# Fitting a minibinder to a phage gp6-like head-tail connector protein

This site on the phage gp6-like head-tail connector protein posed a problem of mixed chemistry. The target presented aromatic and aliphatic side chains among charged ones, so a binder had to cover greasy surface without stranding a charge away from water or a partner.

Target sequence: MTTEQKEKILKKVKKNAGIPETVTVYDERIEDLIPDAIIEMRTGGVPQSIIDEGSPAVITAISHYVCYEMAGDIGETKTANWHFAKFERKVFRLSLEQPGATMEGLV

Starting minibinder, 92 residues: SKAFQNFILALQLKLGQALFEKVKDKMEPKDAAIVEKIFDEVAKALGIKNGEIEPPADEDENFDEPATPEQKKLGKLLEKAHLIVDKYLKMQ

A model of the two together, with the target as the first chain:
Amino acid sequence: MTTEQKEKILKKVKKNAGIPETVTVYDERIEDLIPDAIIEMRTGGVPQSIIDEGSPAVITAISHYVCYEMAGDIGETKTANWHFAKFERKVFRLSLEQPGATMEGLV
Amino acid sequence: SKAFQNFILALQLKLGQALFEKVKDKMEPKDAAIVEKIFDEVAKALGIKNGEIEPPADEDENFDEPATPEQKKLGKLLEKAHLIVDKYLKMQ
């Protein structure tokens, strides 16, 4: 993912978790979790080419996964599960937008 | 809705409390007292006691609804507390 896409994810996570932009203590943790979110999206059937496009739906899905991990870190299990359910729903929808076709096969 | 913005604030509060616990034994007493007072005030205003956050219902989810002036005030208090705690986290 590009630096611009990572910045969008950072801003979205902070909005979802109520973290002001001036508070940077979570920034490293958020960025470290992005690869983990991508792995889970790929496992859920989202092609890497779709993830690389970095659409709003992709950014939102990654942001929910990050919030799932961060809420789990502090023992807020219900909040974590709420975010994970949102993540799974986005992954499922993203997996249907490109029904098995590769980016090389689409014009 | 008021409930969704309170959910966001509650998560911010819980995140801050977790960070504070990591460093409070190393904090100057004045700073620790300020952070504790902020967290207590916000918890009281949100109606949170020592319980887990209740996530909103799907129909109450609205990221586009603006925070009320009171909710914005609580958010600014939590920002102040986070910045104090961050000072001590960076000293580790």
């Amino acid at each position: 993912m590009t630096t611009e896409q990572k910045e969008k994810i950072l801003k979205k996570v902070k909005k979802n978790a109520g973290i002001p932009e001036t508070v940077t203590v979570y920034d490293e943790r958020i960025e470290d979790l992005i690869p983990d979110a991508i792995i889970e999206m790929r496992t859920g059937g989202v092609p890497q080419s779709i993830i690389d496009e970095g659409s709003p739906a992709v950014i939102t899905a990654i942001s929910h996964y990050v919030c799932y991990e961060m809420a789990g870190d502090i023992g807020e299990t219900k909040t974590a599960n709420w975010h994970f359910a949102k993540f799974e729903r986005k992954v499922f929808r993203l997996s249907l937008e490109q029904p098995g076709a590769t980016m090389e096969g689409l014009v | 809705s008021k409930a969704f913005q309170n959910f966001i604030l509650a998560l911010q509060l819980k995140l801050g409390q977790a960070l504070f616990e990591k460093v409070k034994d190393k904090m100057e007493p004045k700073d620790a007292a300020i952070v504790e007072k902020i967290f207590d005030e916000v918890a009281k205003a949100l109606g949170i006691k020592n319980g887990e956050i209740e996530p909103p219902a799907d129909e109450d989810e609205n990221f586009d609804e603006p925070a009320t002036p009171e909710q914005k005030k609580l958010g600014k208090l939590l920002e102040k507390a986070h910045l104090i705690v961050d000072k001590y986290l960076k000293m580790q």

The binder met the target through helix 1, a long loop and helix 3. At each step, a script made one or more swaps in the incumbent, the best design so far. All structures and outcomes here were computed, and none was checked by experiment.

## Step 1: L15V+E61Q+L83F

In helix 1, binder L15 nestled against target I19, Y26, M70 and I74, with a backbone hydrogen bond to Y26. The binder's loop residue E61 touched target W82 and formed a salt bridge with K86, while its helix 3 residue L83 grazed target T22 and V23.

When these swaps were modeled, the complex was greatly destabilized. V15 retained only target I19, Q61 stayed against W82 but traded the salt bridge for a hydrogen bond, and F83 found no lasting partner. Lost packing and lost charge pairing were both plausible causes.

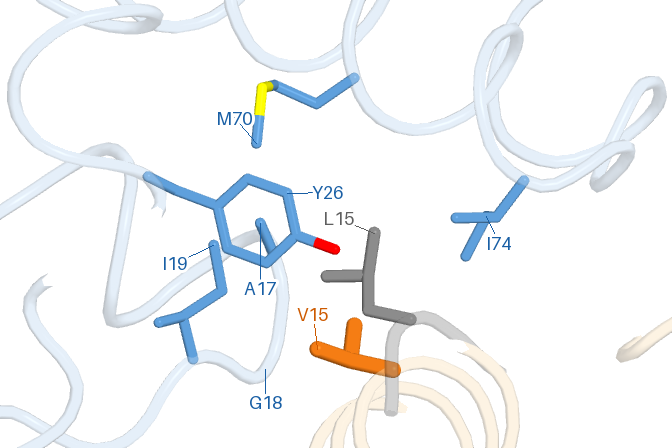
Binder L15V near target I19, Y26, M70 and I74, with the old side chain in gray, the new one in orange and target residues in blue. Throughout, dashed lines are the polar contacts of just the one model drawn; the discussion ignores those that don't recur across predictions.

## Step 2: L11I+L15I+D58M

Binder L11, a helical turn from L15 and its hydrophobic patch, rested on target A17 and T79. In the loop, binder D58 paired with target K86.

In silico, affinity declined relative to the incumbent. I11 kept the same partners, but I15 held only target Y26. M58 lay along target W82, A85 and K86, and the salt bridges from binder positions 58 and 61 to that lysine disappeared. No single swap could be blamed.

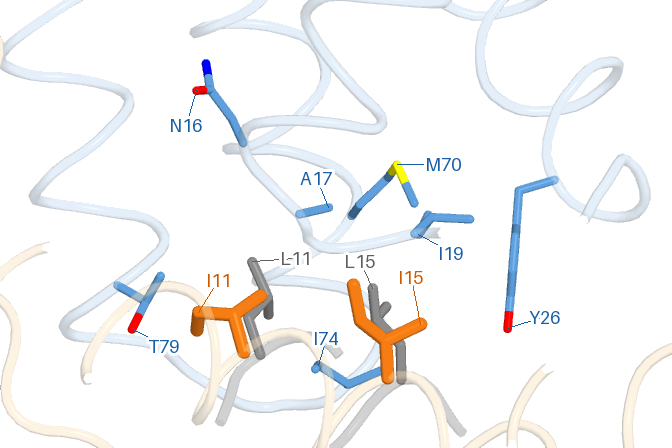
Binder L11I and L15I beside target A17, I19, Y26, M70, I74 and T79.

## Step 3: L15D

This swap put a carboxylate where binder L15 had met target I19, Y26, M70 and I74. The prediction marked the variant as probably a far worse binder.

D15 only skimmed target A17, I19 and I74, and the backbone hydrogen bond was gone. Stripping water from a charge is costly, and this largely nonpolar patch likely offered little in return.

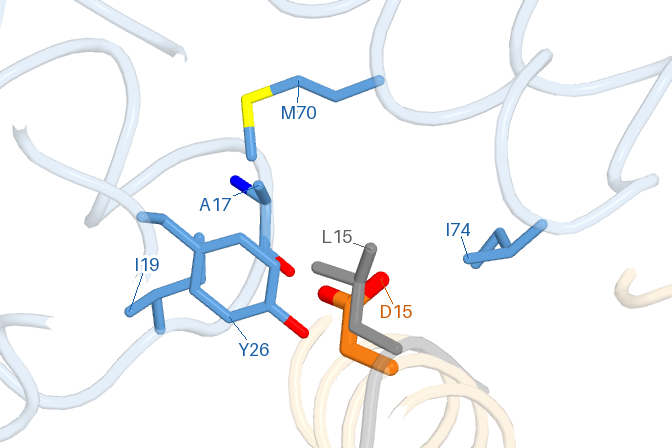
Binder L15D among target A17, I19, Y26, M70 and I74.

## Step 4: L15V

Valine, now tried alone, shortened the binder side chain that had spanned target I19, Y26, M70 and I74. The computed call was worse.

V15 leaned only on target Y26, suggesting that it lacked leucine's reach. The loss was smaller than in step 1, so E61Q, L83F or both had probably added to that earlier damage.

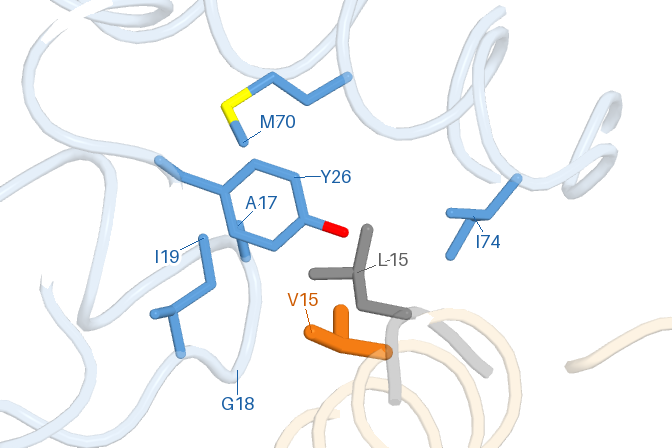
Binder L15V with target A17, G18, I19, Y26, M70 and I74.

## Step 5: L15I

Isoleucine offered the same target patch the bulk of binder L15, but branched nearer the backbone. Relative to the incumbent, the swap made the predicted interaction weaker.

I15 touched target A17, I19 and Y26 but missed M70 and I74. Its backbone hydrogen bond vanished, as did the neighboring salt bridge from binder K14 to target E76. Shape seemed to matter even when size and greasiness were preserved.

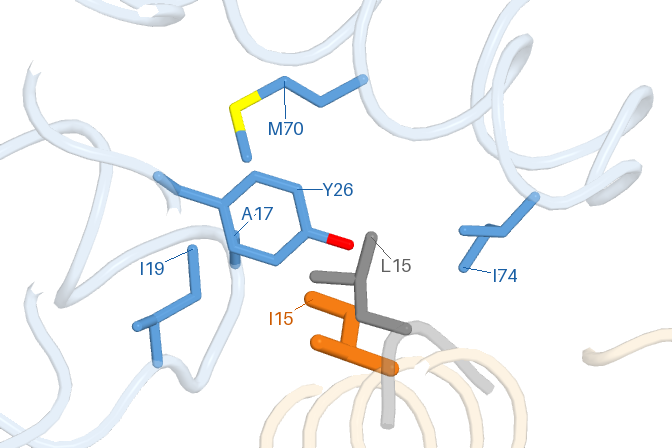
Binder L15I facing target A17, I19, Y26, M70 and I74.

## Step 6: L15A

Alanine left only a methyl group where binder L15 had reached target I19, Y26, M70 and I74. The swap amounted to a downgrade in predicted binding.

A15 preserved the backbone hydrogen bond to target Y26 but none of the packing, and binder K14 again lost its salt bridge. In the starting design, that hydrogen bond apparently could not stand in for leucine's fit.

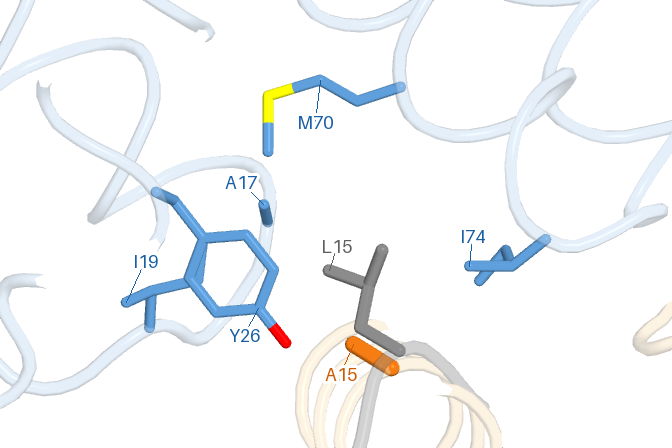
Binder L15A alongside target I19, Y26, M70 and I74.

## Step 7: K14N

In helix 1, binder K14 lay against target E76 and formed a salt bridge with it. With asparagine modeled there, the complex was severely destabilized.

The variant could not be placed reliably on the target, so its contacts could not be read. A short, neutral amide would be expected to lose the charge pairing, but this remained an inference.

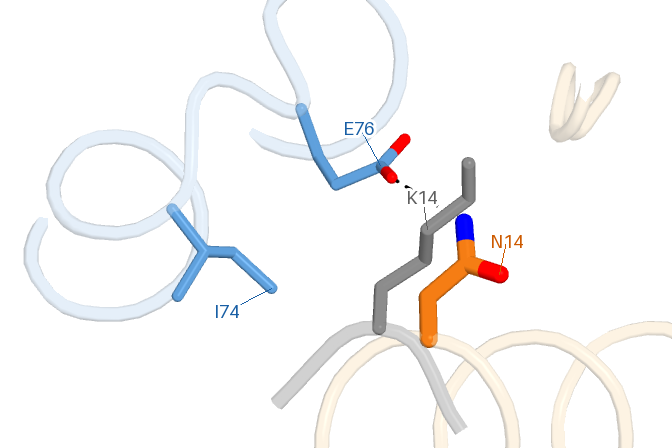
Binder K14N near target I74 and E76.

## Step 8: F7M

Binder F7, also in helix 1, pressed its ring against target T79 and W82. The methionine variant's computed affinity improved greatly over the starting design, and it became the incumbent.

M7 kept both partners while contacts shifted elsewhere. Binder L11 moved from target A17 to A71, and binder F63 gained target T60 and S63; binder Q12 and L15 let go of target G18 and I19, respectively. Replacing a rigid ring with a flexible, still hydrophobic chain may have let the whole interface settle more favorably.

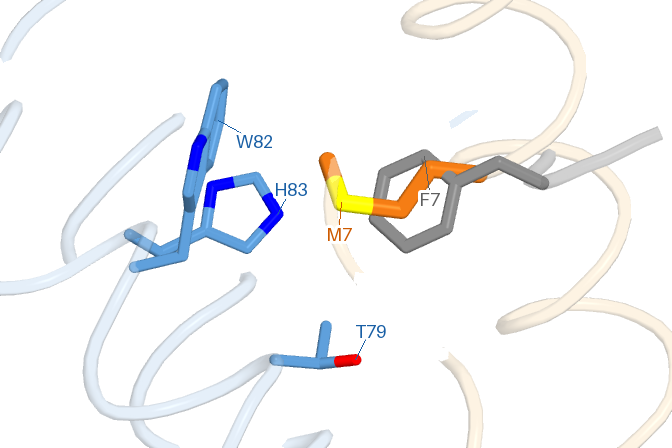
Binder F7M beside target T79, W82 and H83.

## Step 9: I53R

In the loop, binder I53 rested against target E76 and hydrogen-bonded to it through the backbone. Modeling labeled the arginine variant a probably much poorer binder than the F7M incumbent.

R53 lost both interactions and merely brushed target K78, while the salt bridge from binder K14 also broke. A nearby acid did not guarantee arginine a partner, and the swap likely dislodged this stretch of loop.

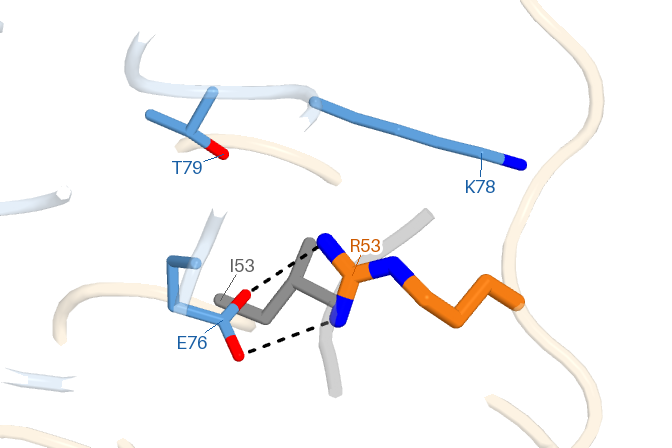
Binder I53R near target E76, K78 and T79, with the old binder laid onto the new pose.

## Step 10: K26S+E61D+A67L

Binder K26 in helix 1 and A67 in the loop had no consistent target contact. In the incumbent, binder E61 hydrogen-bonded to target H64 and touched K86. The predicted verdict was better, and all three swaps were carried forward with F7M.

S26 and L67 remained unengaged. D61 kept the glutamate's contacts, settled against target H64 and added a salt bridge to target K90. The shorter acid offered the most visible explanation, although it was never tried alone.

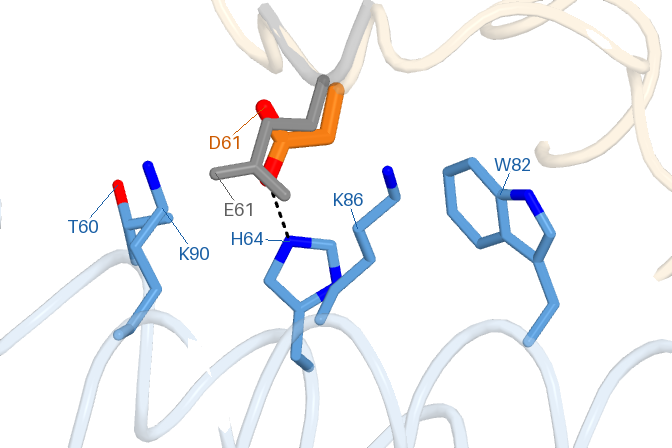
Binder E61D among target T60, H64, W82, K86 and K90.

## Step 11: F63Q+L83I+D86N

The binder's loop residue F63 covered target N16, T60, S63 and H64. In helix 3, binder L83 touched target T22, and binder D86 skirted target T24 and V25. Against the new incumbent, these swaps weakened the modeled interaction.

Q63 replaced the ring's packing with a hydrogen bond to target H64, which binder D61 no longer contacted. I83 loosened from target T22, and N86 met target V25. Losing the aromatic ring was a plausible cause, though not an isolated one.

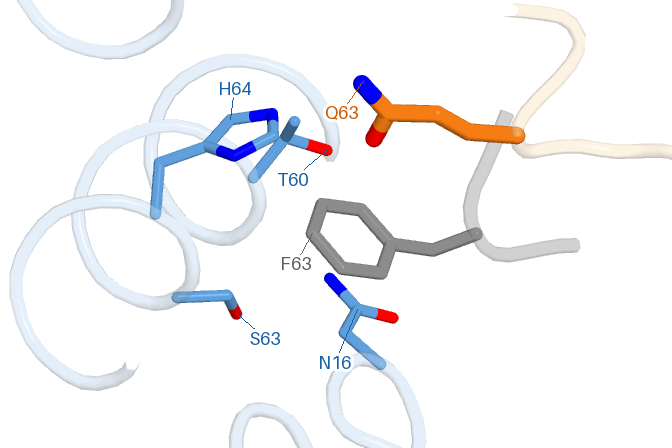
Binder F63Q with target N16, T60, S63 and H64.

## Step 12: L19Y

Binder L19, in helix 1, sat against target V25 and Y26. Tyrosine proved a downgrade to expected binding.

Y19 kept the same partners. Elsewhere, binder D64 gained a salt bridge to target K15, and binder K90 a hydrogen bond to target T24. These contacts did not explain the decline.

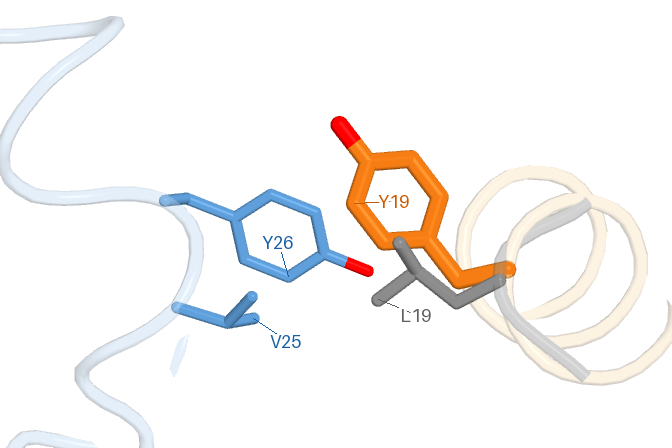
Binder L19Y next to target V25 and Y26.

## Step 13: L15G

Binder L15 now contacted target Y26, M70 and I74 and still made its backbone hydrogen bond. When glycine was modeled in its place, the complex was about as stable as before, and the incumbent stayed.

G15 scarcely reached target Y26 and I74, but binder L11 picked up target I74, perhaps compensating. The earlier swaps at position 15 had been made in the starting design, so leucine's value may have depended on the rest of the interface. Glycine was never tried in that setting, leaving the question open.

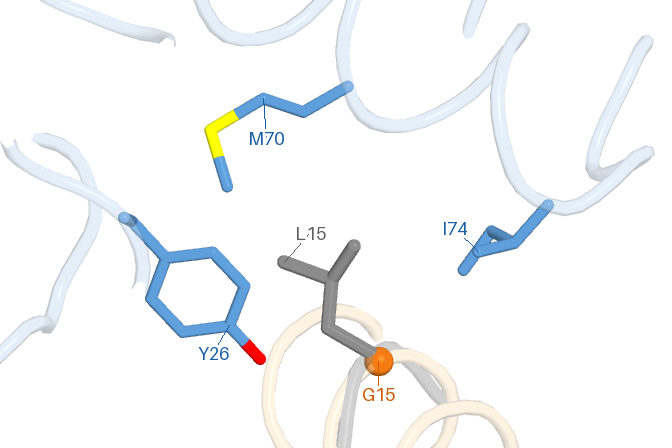
Binder L15G near target Y26, M70 and I74.

## Step 14: I53D+E54Y+L83N

Binder I53 held target E76, binder E54 formed a salt bridge with target K78, and binder L83 touched target T22. The model flagged this combination as probably a far weaker binder.

D53 lost steady contact, N83 only grazed target T22 and V23, and binder K14 lost its salt bridge. Y54 gave up its charge pairing but spread over target K78, T79 and W82, hydrogen-bonding to T79. Repulsion between D53 and target E76 may have outweighed those gains. The pattern echoed step 9, although the swaps could not be separated.

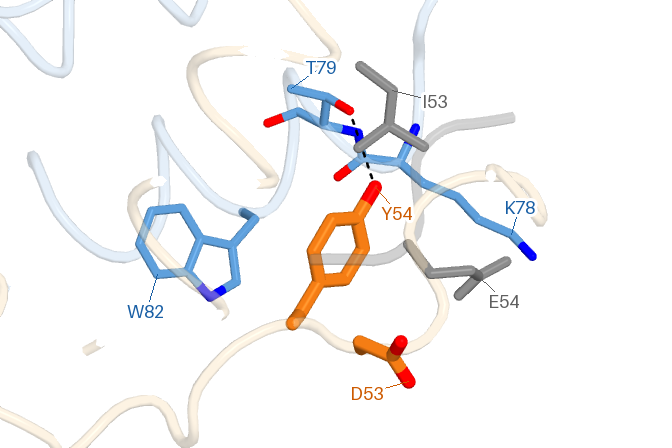
Binder I53D and E54Y near target K78, T79 and W82, with the old binder laid onto the new pose.

## Step 15: L89V

Binder L89, in helix 3, made only glancing contact with target V25. The computed call was no real difference, and the swap was not kept.

V89 was similarly peripheral, which probably explained why its size mattered little.

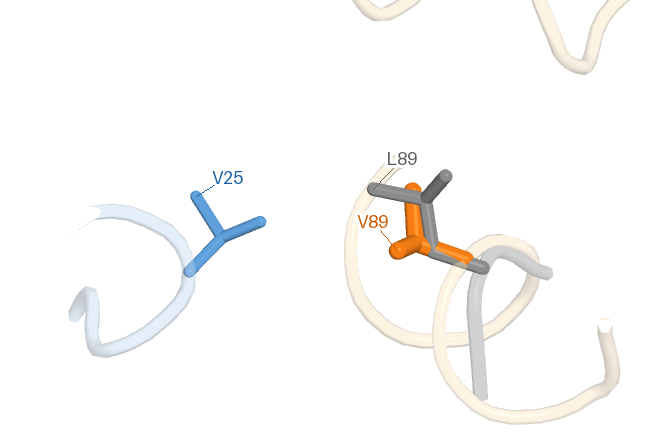
Binder L89V beside target V25.

## Step 16: E59P

In the loop, binder E59 formed salt bridges with target K86 and R89, plus a backbone hydrogen bond to K86. Compared with the incumbent, proline left the predicted interaction neither clearly stronger nor weaker, and it was not adopted.

P59 kept only the hydrogen bond, while binder D64 gained a salt bridge to target K15. The lost pairs may have been worth little, or been offset by the new one or by a stiffer loop.

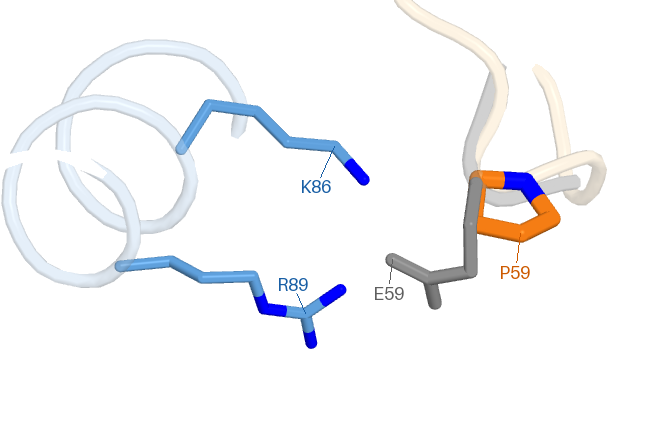
Binder E59P with target K86 and R89.

## The resulting design: F7M+K26S+E61D+A67L

The best design came from step 10. It had a confidently modeled interface and was predicted to bind far better than the start.

Final sequence: SKAFQNMILALQLKLGQALFEKVKDSMEPKDAAIVEKIFDEVAKALGIKNGEIEPPADEDDNFDEPLTPEQKKLGKLLEKAHLIVDKYLKMQ

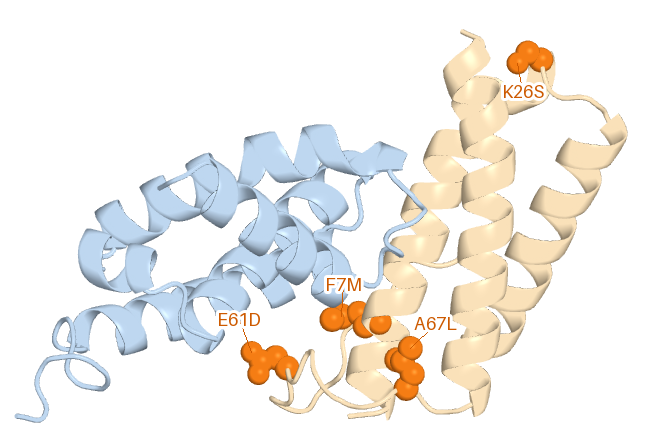
The whole final complex, with the target in pale blue, the binder in pale orange and the side chains changed from the start as orange spheres.

## What the predictions favored

On binder helix 1, the predictions favored flexible, hydrophobic methionine over phenylalanine at position 7, against target T79, W82 and H83; this was the only gain traced to a single swap. They also favored lysine at 14 opposite target E76, and leucine over tyrosine at 19. Nothing tried at 15 surpassed leucine against target Y26, M70 and I74. Valine, isoleucine, alanine and especially aspartate hurt the starting design, although glycine was tolerated later.

In the binder's loop, they favored isoleucine at 53 beside target E76. Less certainly, because the evidence came from combined swaps, they favored a short acid at 61 near target H64, K86 and K90, and an aromatic ring at 63. Binder positions 59 and 89 tolerated the swaps tried. The changes to avoid most were an acid at 15, a charge of either sign at 53, and loss of the lysine that paired with target E76.